# Designing an antibody Fv against nitrogen regulatory protein P-II

The target is nitrogen regulatory protein P-II from Alphaproteobacteria.

Target sequence: MSISATQRVRIEILVDAPLVRLVVATAKEAGVTGYTLVRALGGEGAGGAWREDRVTGAADTKMIFLSVTTTEVADQLVEAFTPLLDSHRLIVWRSMVEVIRSEKF

Starting Fv, numbered sequentially along each chain: VH: EVQLVESGGGLVQPGGSLRLSCAASGFDIGDYIMHWVRQAPGKGLEWVASIIVAIGSAYYADSVKGRFTISADTSKNTAYLQMNSLRAEDTAVYYCARLPLYYSSKNNKPRLYWGQGTLVTVSS VL: DIQMTQSPSSLSASVGDRVTITCRASQDVGNKLAWYQQKPGKAPKLLIYSASYRASGVPSRFSGSRSGTDFTLTISSLQPEDFATYYCQQLSSSKIRFTFGQGTKVEIK

Modelled complex:
Amino acid sequence: MSISATQRVRIEILVDAPLVRLVVATAKEAGVTGYTLVRALGGEGAGGAWREDRVTGAADTKMIFLSVTTTEVADQLVEAFTPLLDSHRLIVWRSMVEVIRSEKF
Amino acid sequence: EVQLVESGGGLVQPGGSLRLSCAASGFDIGDYIMHWVRQAPGKGLEWVASIIVAIGSAYYADSVKGRFTISADTSKNTAYLQMNSLRAEDTAVYYCARLPLYYSSKNNKPRLYWGQGTLVTVSS
Amino acid sequence: DIQMTQSPSSLSASVGDRVTITCRASQDVGNKLAWYQQKPGKAPKLLIYSASYRASGVPSRFSGSRSGTDFTLTISSLQPEDFATYYCQQLSSSKIRFTFGQGTKVEIK
Repeated sequence: MSISATQRVRIEILVDAPLVRLVVATAKEAGVTGYTLVRALGGEGAGGAWREDRVTGAADTKMIFLSVTTTEVADQLVEAFTPLLDSHRLIVWRSMVEVIRSEKF
Repeated sequence: EVQLVESGGGLVQPGGSLRLSCAASGFDIGDYIMHWVRQAPGKGLEWVASIIVAIGSAYYADSVKGRFTISADTSKNTAYLQMNSLRAEDTAVYYCARLPLYYSSKNNKPRLYWGQGTLVTVSS
Repeated sequence: DIQMTQSPSSLSASVGDRVTITCRASQDVGNKLAWYQQKPGKAPKLLIYSASYRASGVPSRFSGSRSGTDFTLTISSLQPEDFATYYCQQLSSSKIRFTFGQGTKVEIK
């Protein structure tokens, strides 16, 4: 007997820490039931490098919002965040995943 | 309880300026899009301006672009509409409203809130 | 901007009639469409959100539907208290320019 696995969307949103509450509020309205916030240590993009320096704490200004949800909810989130994407205030990426015990997602 | 209270309306001459306030309670405007809608006497509803409070991005109807400025002060939980170079056609009741970036049919909670409005009269 | 073309601009009907009001969006807005009722001297009252869902306390004779960029408000059996002006508003978050239809005045014969 095989374990049933269900397709879901893993969505990740890299965003400045002050905007996290807006991301969370929007996600809850769209029907996200669970998420995790991950502190980013640093990185580099088209605008240059940024990183956590434990002496200065500069890397603490960015967070990743992580959720595994339905395709419908993920699509609604991306649409809702269009103005923030257009103003370069967050980065969104998605992947398809199989989940175990899909009733939790 | 969610409440939006507009104030600052009144009589002003053409070319004058006026600042409207929208005091919010029961929620944090930093989590929402705040916007202004107006209705001239005997006319329909017209969207005027919006602000995504958290990022400060503002959007304007063509009829007011360059003359009106929408802003927000999260410490006072208040949105503003600065109206400059006023014209007779700007005479209207101005409503403040709130909208989340997203709302769905799954939740029965009210999401679209309007104030009672404030009258602006531009007259010589 | 997304233009909302609402029709008719006015109509007259008798109590008990079925009334249909339409809005056409110039671009795809998905289901992000609201309908409002406004009586003279009052602020607009939300009737329908997300194209087809009744707001709390709204009588079941009001319904909304969507076909592509065409949206319809139906009053299945007009009542005396339904004399009002009705507006559609698009609420597409991708544009943040929440434009209204021109309005439809419903008059009771």

Every structure and outcome here comes from computation, and none has been measured in an experiment.

## The heavy-chain loops

Trial 1 makes VH K106N+P110T in CDR-H3, where neither original residue keeps steady contact with the target. The predicted change in binding is a large decrease from the starting design, which remains the current lead. No reliable pose emerges. Losing proline's rigidity may unsettle the loop, but the two edits cannot be separated.

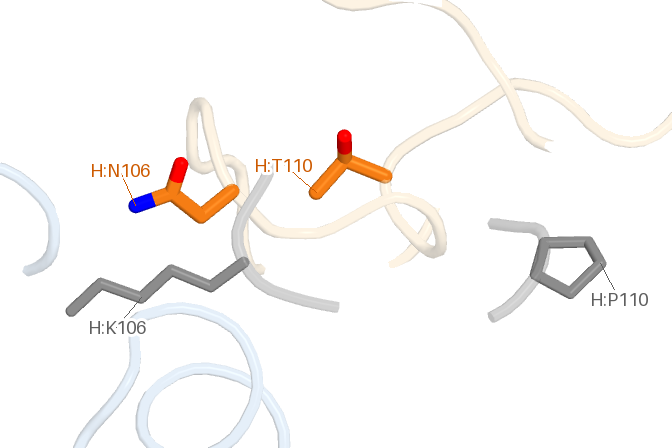
VH K106N+P110T laid onto the earlier pose, with old side chains gray and new ones orange; target residues, blue elsewhere, are too distant to appear. These views use one predicted model apiece and draw its polar contacts as dashes; only those that persist from model to model count as bonds in the text.

Trial 2 makes VH D31W+I55D+S105R. Asp31 forms a salt bridge with target Arg21, Ile55 rests on target Leu19, Leu84 and Arg89, and Ser105 has no lasting partner. The variant should bind more avidly than the current lead, according to the prediction, and replaces it. The pose shifts: Trp31 covers target Arg21, Val24 and Ala25, Asp55 lies against Leu19, and Arg105 grazes Glu72 and Gln76. VH Ile33 and Ile52 take over target Leu22 from VH Leu101. Broader nonpolar packing may explain the gain, though no edit is isolated.

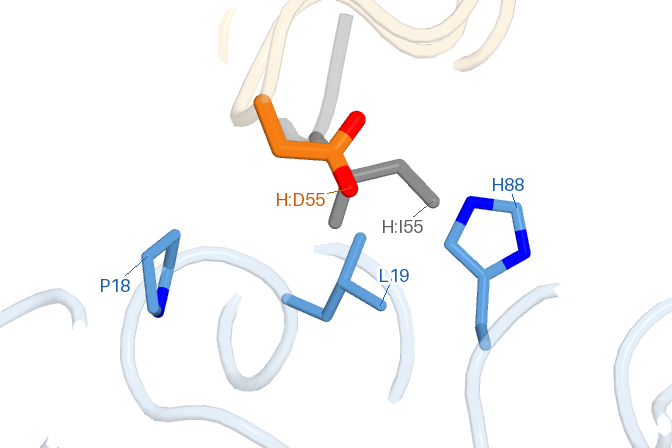
VH I55D near target Pro18, Leu19 and His88, with the old binder laid onto the new pose.

Trial 3 makes VH D55F in CDR-H2, where the aspartate touches target Leu19. One would expect this variant to bind more weakly than the current lead. Phe55 reaches target Pro18, Leu19 and His88, yet the added contact does not pay, perhaps because this site suits a small polar group better than a ring.

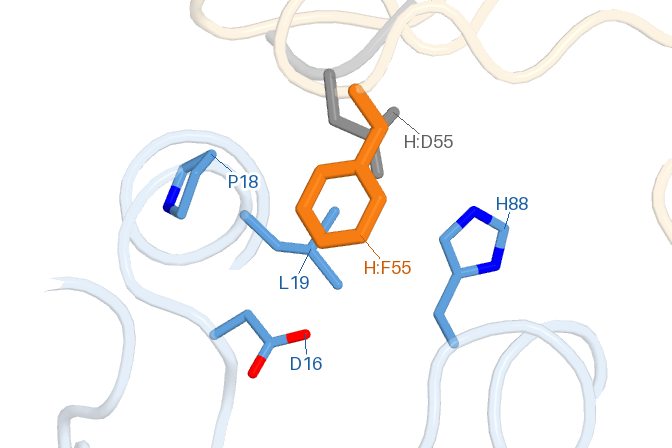
VH D55F with target Asp16, Pro18, Leu19 and His88.

Trial 4 makes VH G30S+I33Y+D55E. Gly30 brushes target Arg21, while Ile33 and Asp55 lean on target Leu22 and Leu19, respectively. According to the prediction, the variant binds far worse than the current lead. Its placement is uncertain. All three residues grow, so crowding is plausible.

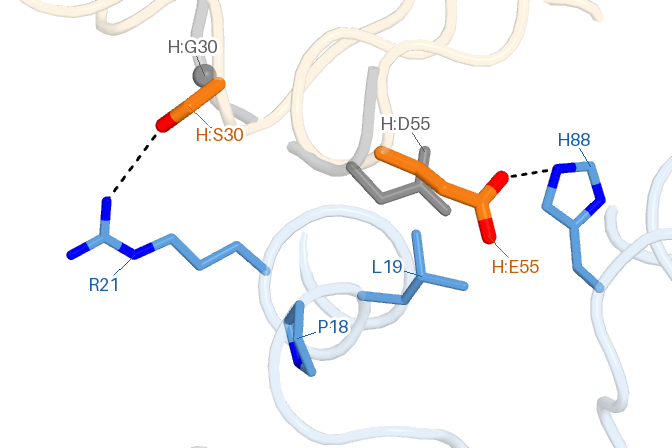
VH D55E and G30S with target Pro18, Leu19, Arg21 and His88.

Trial 5 combines VH W31L+R105L with VL K32N. Trp31 spans target Arg21, Val24 and Ala25, Arg105 skims target Glu72 and Gln76, and Lys32 lies against target Glu79, hydrogen-bonding to its backbone. Per the model, these edits probably lower affinity sharply. Leu31 misses Val24, Leu105 finds no partner, and Asn32 hardly reaches Glu79. The pose shifts, pulling VH Ile33 and Ile52 off target Leu22. Reduced packing and the loss of two positive charges near acidic residues may both contribute.

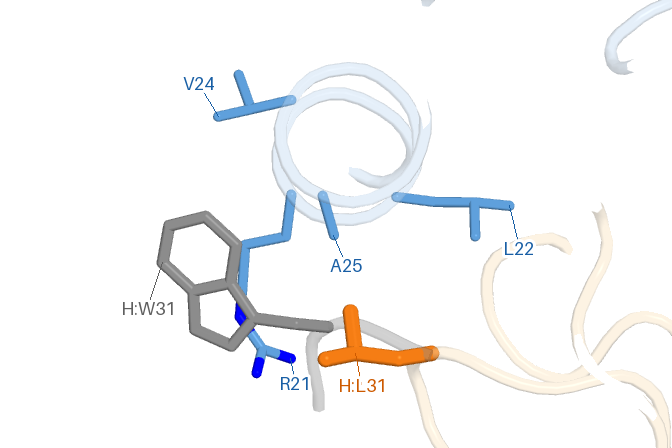
VH W31L with target Arg21, Leu22, Val24 and Ala25.

## Position 54 in each chain

Trial 6 makes VL R54L at a CDR-L2 position with no stable target contact. The predicted change in binding is essentially none, and the edit is not kept. Leu54 also stays clear of the target, which likely explains the indifference, although VH Arg105 gains a salt bridge to target Glu79.

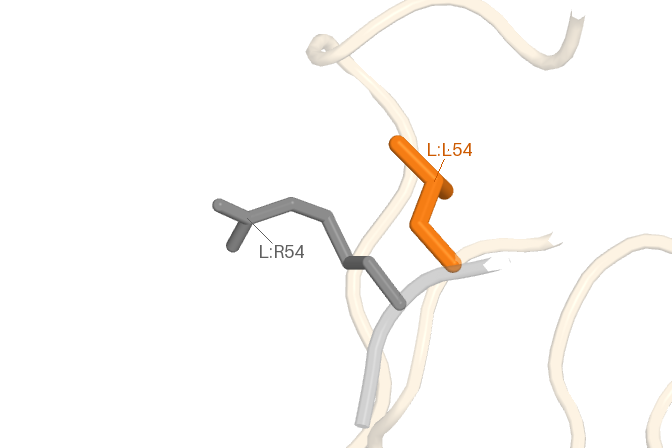
VL R54L, with no target residue near enough to draw.

Trial 7 makes VH A54V, where the alanine just reaches target Pro18. The variant is expected to bind far less avidly than the current lead. Val54 presses on target Pro18 and Leu19. Its branched side chain may be too bulky here or may strain the loop.

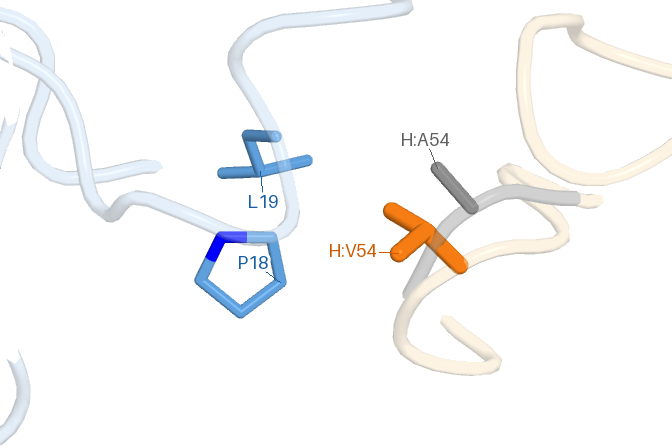
VH A54V with target Pro18 and Leu19.

Trial 8 makes VH A54G, replacing the same alanine beside target Pro18. One would expect tighter binding, and this variant becomes the current lead. Gly54 still only brushes Pro18, but VH Asp55 gains a salt bridge and VH Ser57 a hydrogen bond to target Arg89. VH Arg111 also pairs with target Glu29. Taken with valine, this suggests that less bulk or more backbone freedom lets the loop settle.

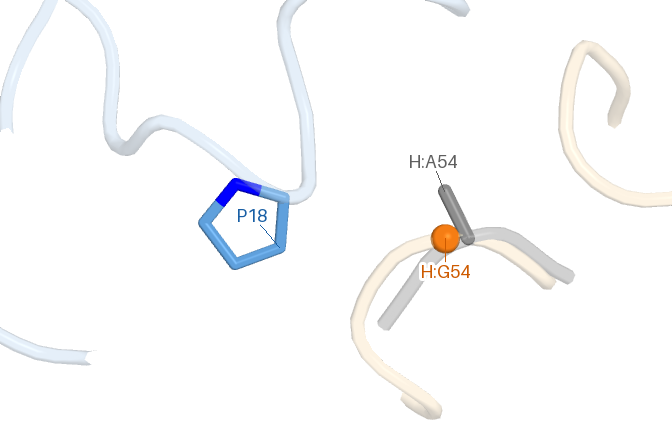
VH A54G with target Pro18.

## Nonpolar contacts and their polar neighbors

Trial 9 makes VH L101K+R105K. Leu101 sits on target Ala80 and Phe81, and the backbone of Arg105 hydrogen-bonds to target Gln76. The prediction has the variant binding much worse than the current lead. No dependable pose results. Burying lysine's charge against a nonpolar patch is a likely cost, though it is not tested alone.

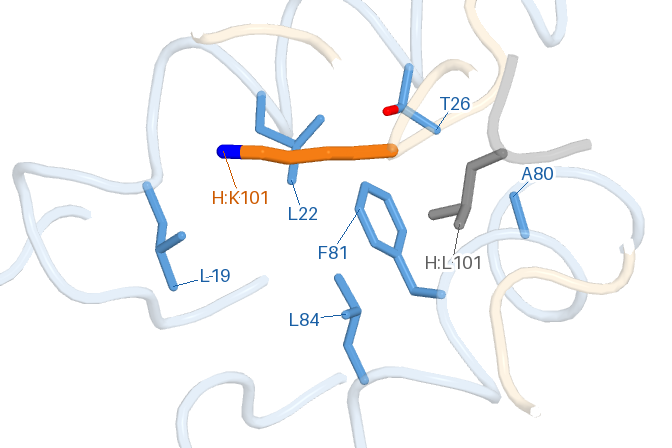
VH L101K laid onto the earlier pose, with target Leu19, Leu22, Thr26, Ala80, Phe81 and Leu84.

Trial 10 makes VH I33D+S57I. Ile33 contacts target Leu22, and Ser57 hydrogen-bonds to target Arg89. Per the model, the pair probably lowers affinity greatly. Asp33 hydrogen-bonds to target His88 instead of covering Leu22, while Ile57 scarcely meets Arg89. Each swap seems to mismatch the chemistry of the original partner.

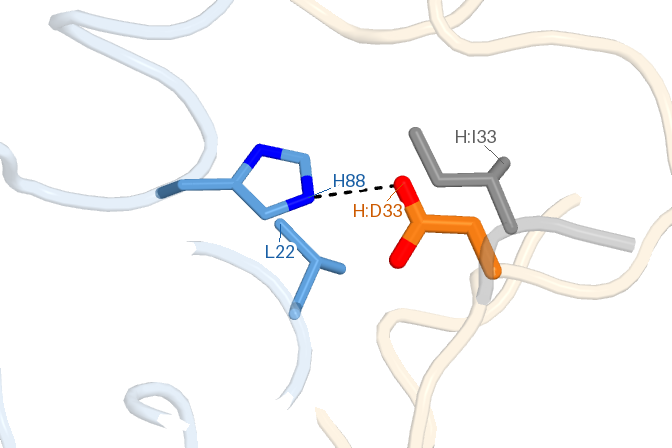
VH I33D with target Leu22 and His88.

Trial 11 makes VH G30R+D55S+S57N. Gly30 grazes target Arg21, Asp55 touches target Leu19 and pairs with target Arg89, and Ser57 hydrogen-bonds to that same arginine. The computed change in binding is a large decrease. The pose is unresolved, but adding positive charge and removing negative charge near target arginines could be unfavorable.

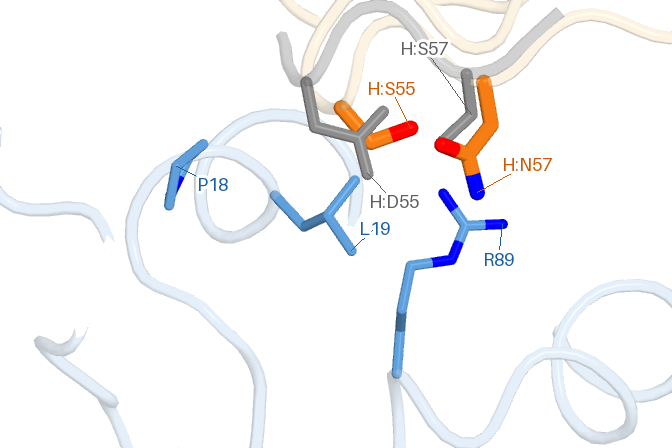
VH D55S+S57N laid onto the earlier pose, with target Pro18, Leu19 and Arg89.

## Around target Gln76, Glu79 and His88

Trial 12 makes VL S94Q, where the serine lightly touches target Thr82, Pro83 and Asp86. The variant is predicted to bind about as avidly as the current lead and is set aside. Gln94 only skims Pro83, suggesting a peripheral position. VH loses its bonds to target Arg89 but gains others to His88 and Glu79.

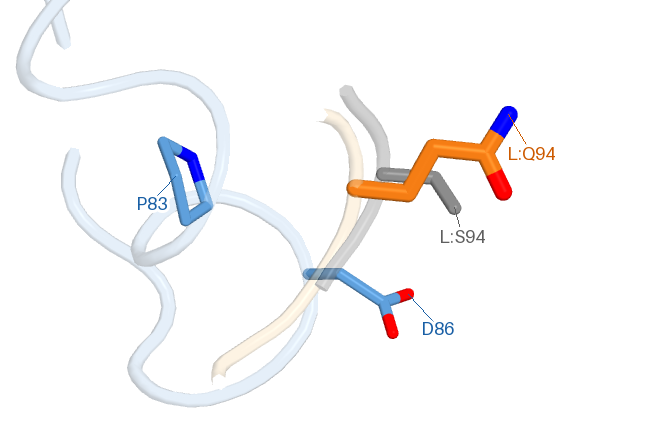
VL S94Q with target Pro83 and Asp86.

Trial 13 makes VL K32H, where the lysine lies against target Glu79. One would expect roughly equally tight binding, so the current lead stands. His32 keeps that contact and adds a hydrogen bond, perhaps offset by lost VH bonds to target Arg89 and Glu29.

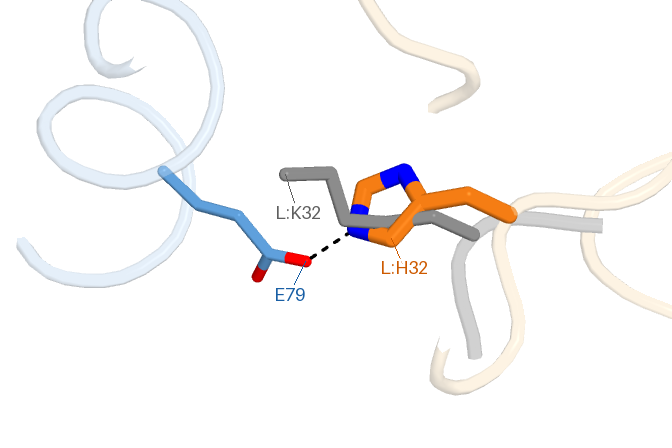
VL K32H with target Glu79.

Trial 14 makes VH W31E+Y102L. Trp31 covers target Arg21, Val24 and Ala25, and Tyr102 rests on target Gln76, Glu79 and Ala80. According to the prediction, the variant binds much like the current lead, which is retained. Glu31 forms a salt bridge with Arg21, and Leu102 meets target Ala30, Gln76 and Ala80. Charge pairing may substitute for aromatic packing, or the two edits may cancel.

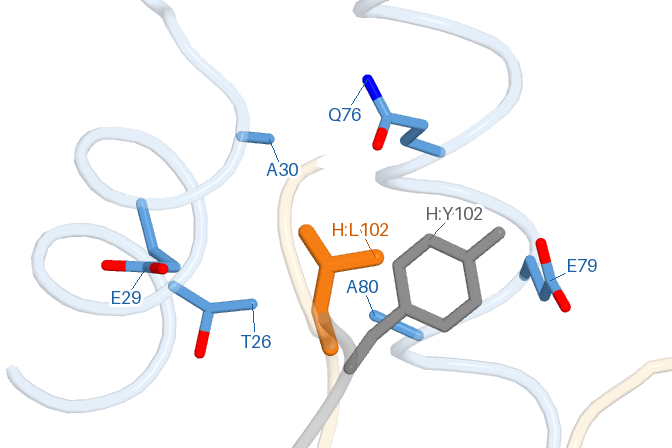
VH Y102L with target Thr26, Glu29, Ala30, Gln76, Glu79 and Ala80.

Trial 15 combines VH K106V with VL L91Q. Lys106 brushes target Gly31, Val73 and Gln76, and Leu91 contacts target Pro83. Per the model, the pair probably leaves affinity about unchanged, and neither edit is kept. Val106 settles against target Glu72 and Gln76 while Gln91 lets go of Pro83, possibly an even trade.

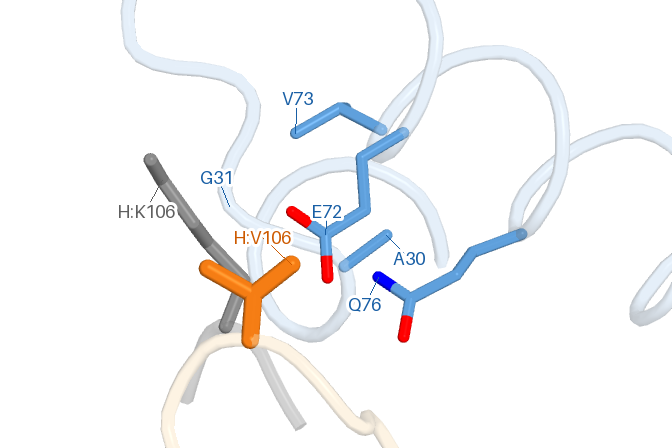
VH K106V with target Ala30, Gly31, Glu72, Val73 and Gln76.

Trial 16 combines VH K106N with VL K32R. Lys106 sits loosely by target Gly31, Val73 and Gln76, and Lys32 rests on target Glu79. The predicted change in binding is an increase, making this the current lead. Asn106 hydrogen-bonds to the target backbone at Ala30, and Arg32 does so at Glu79. VH Arg105 pairs with Glu79, while VH Asp55 and Ser57 switch from target Arg89 to His88. The backbone bonds may help, but neither edit earns sole credit. K106N also appears in trial 1, so that loss probably reflects P110T or the different background.

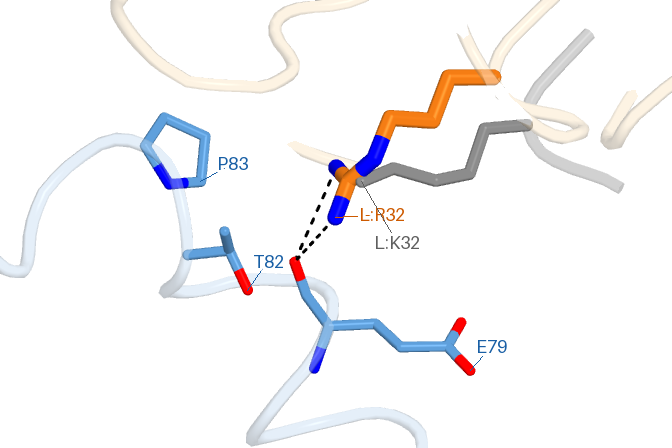
VL K32R with target Glu79, Thr82 and Pro83.

Trial 17 makes VH D55W+Y59S. Asp55 touches target Pro18 and hydrogen-bonds to target His88, and Tyr59 grazes target Ser87 and His88. The variant is expected to bind less avidly than the current lead. Trp55 spreads over target Asp16, Pro18, Leu19 and His88 without the hydrogen bond, and Ser59 loses contact. This echoes Phe55, although Y59S may share responsibility.

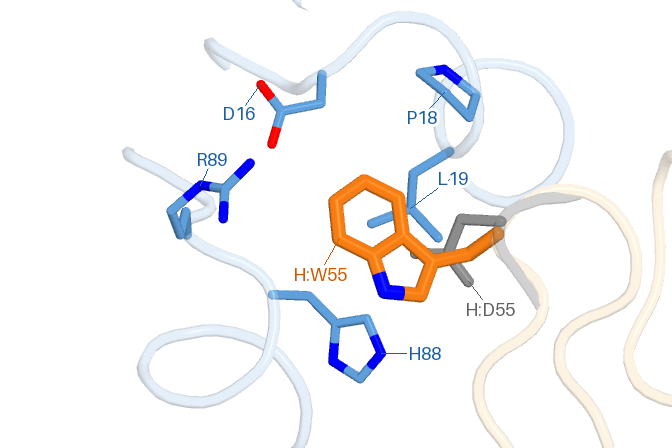
VH D55W with target Asp16, Pro18, Leu19, His88 and Arg89.

## What the target wants

The best design comes from trial 16 and carries VH D31W+A54G+I55D+S105R+K106N with VL K32R. It is predicted to bind far better than the start, with a confidently modelled interface.

Final Fv: VH: EVQLVESGGGLVQPGGSLRLSCAASGFDIGWYIMHWVRQAPGKGLEWVASIIVGDGSAYYADSVKGRFTISADTSKNTAYLQMNSLRAEDTAVYYCARLPLYYSRNNNKPRLYWGQGTLVTVSS VL: DIQMTQSPSSLSASVGDRVTITCRASQDVGNRLAWYQQKPGKAPKLLIYSASYRASGVPSRFSGSRSGTDFTLTISSLQPEDFATYYCQQLSSSKIRFTFGQGTKVEIK

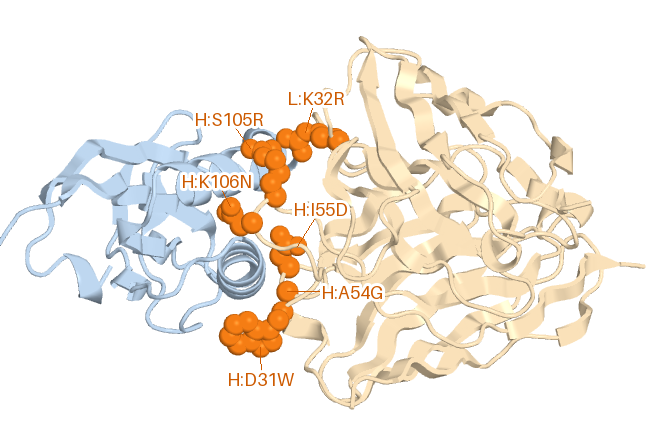
The final complex, with the target pale blue, the binder pale orange and side chains changed from the start as orange spheres.

The predictions favor nonpolar cover for the target helix running from Leu19 to Ala25, supplied by VH Trp31, Tyr32, Ile33 and Ile52. Target Arg21 pairs with VH Asp28, and glutamate also appears workable at VH 31. In CDR-H2, they favor glycine at 54, with small polar Asp55 and Ser57 facing target His88 or Arg89.

Around target Gln76 and Glu79, they favor hydrogen-bond donors and positive charge, as in VH Tyr102, VH Arg105 and VL Arg32. VH Asn106 and Asn107 bond to the target backbone at Ala30 and Glu29, while VL Ser92 and Ile96 cover target Pro83 and Leu84.

They disfavor valine at VH 54 and aromatic rings at VH 55, even though these add contact. Evidence from combined edits also cautions against charge at VH 33 or 101 and against replacing VH Gly30, Ser57 or Pro110.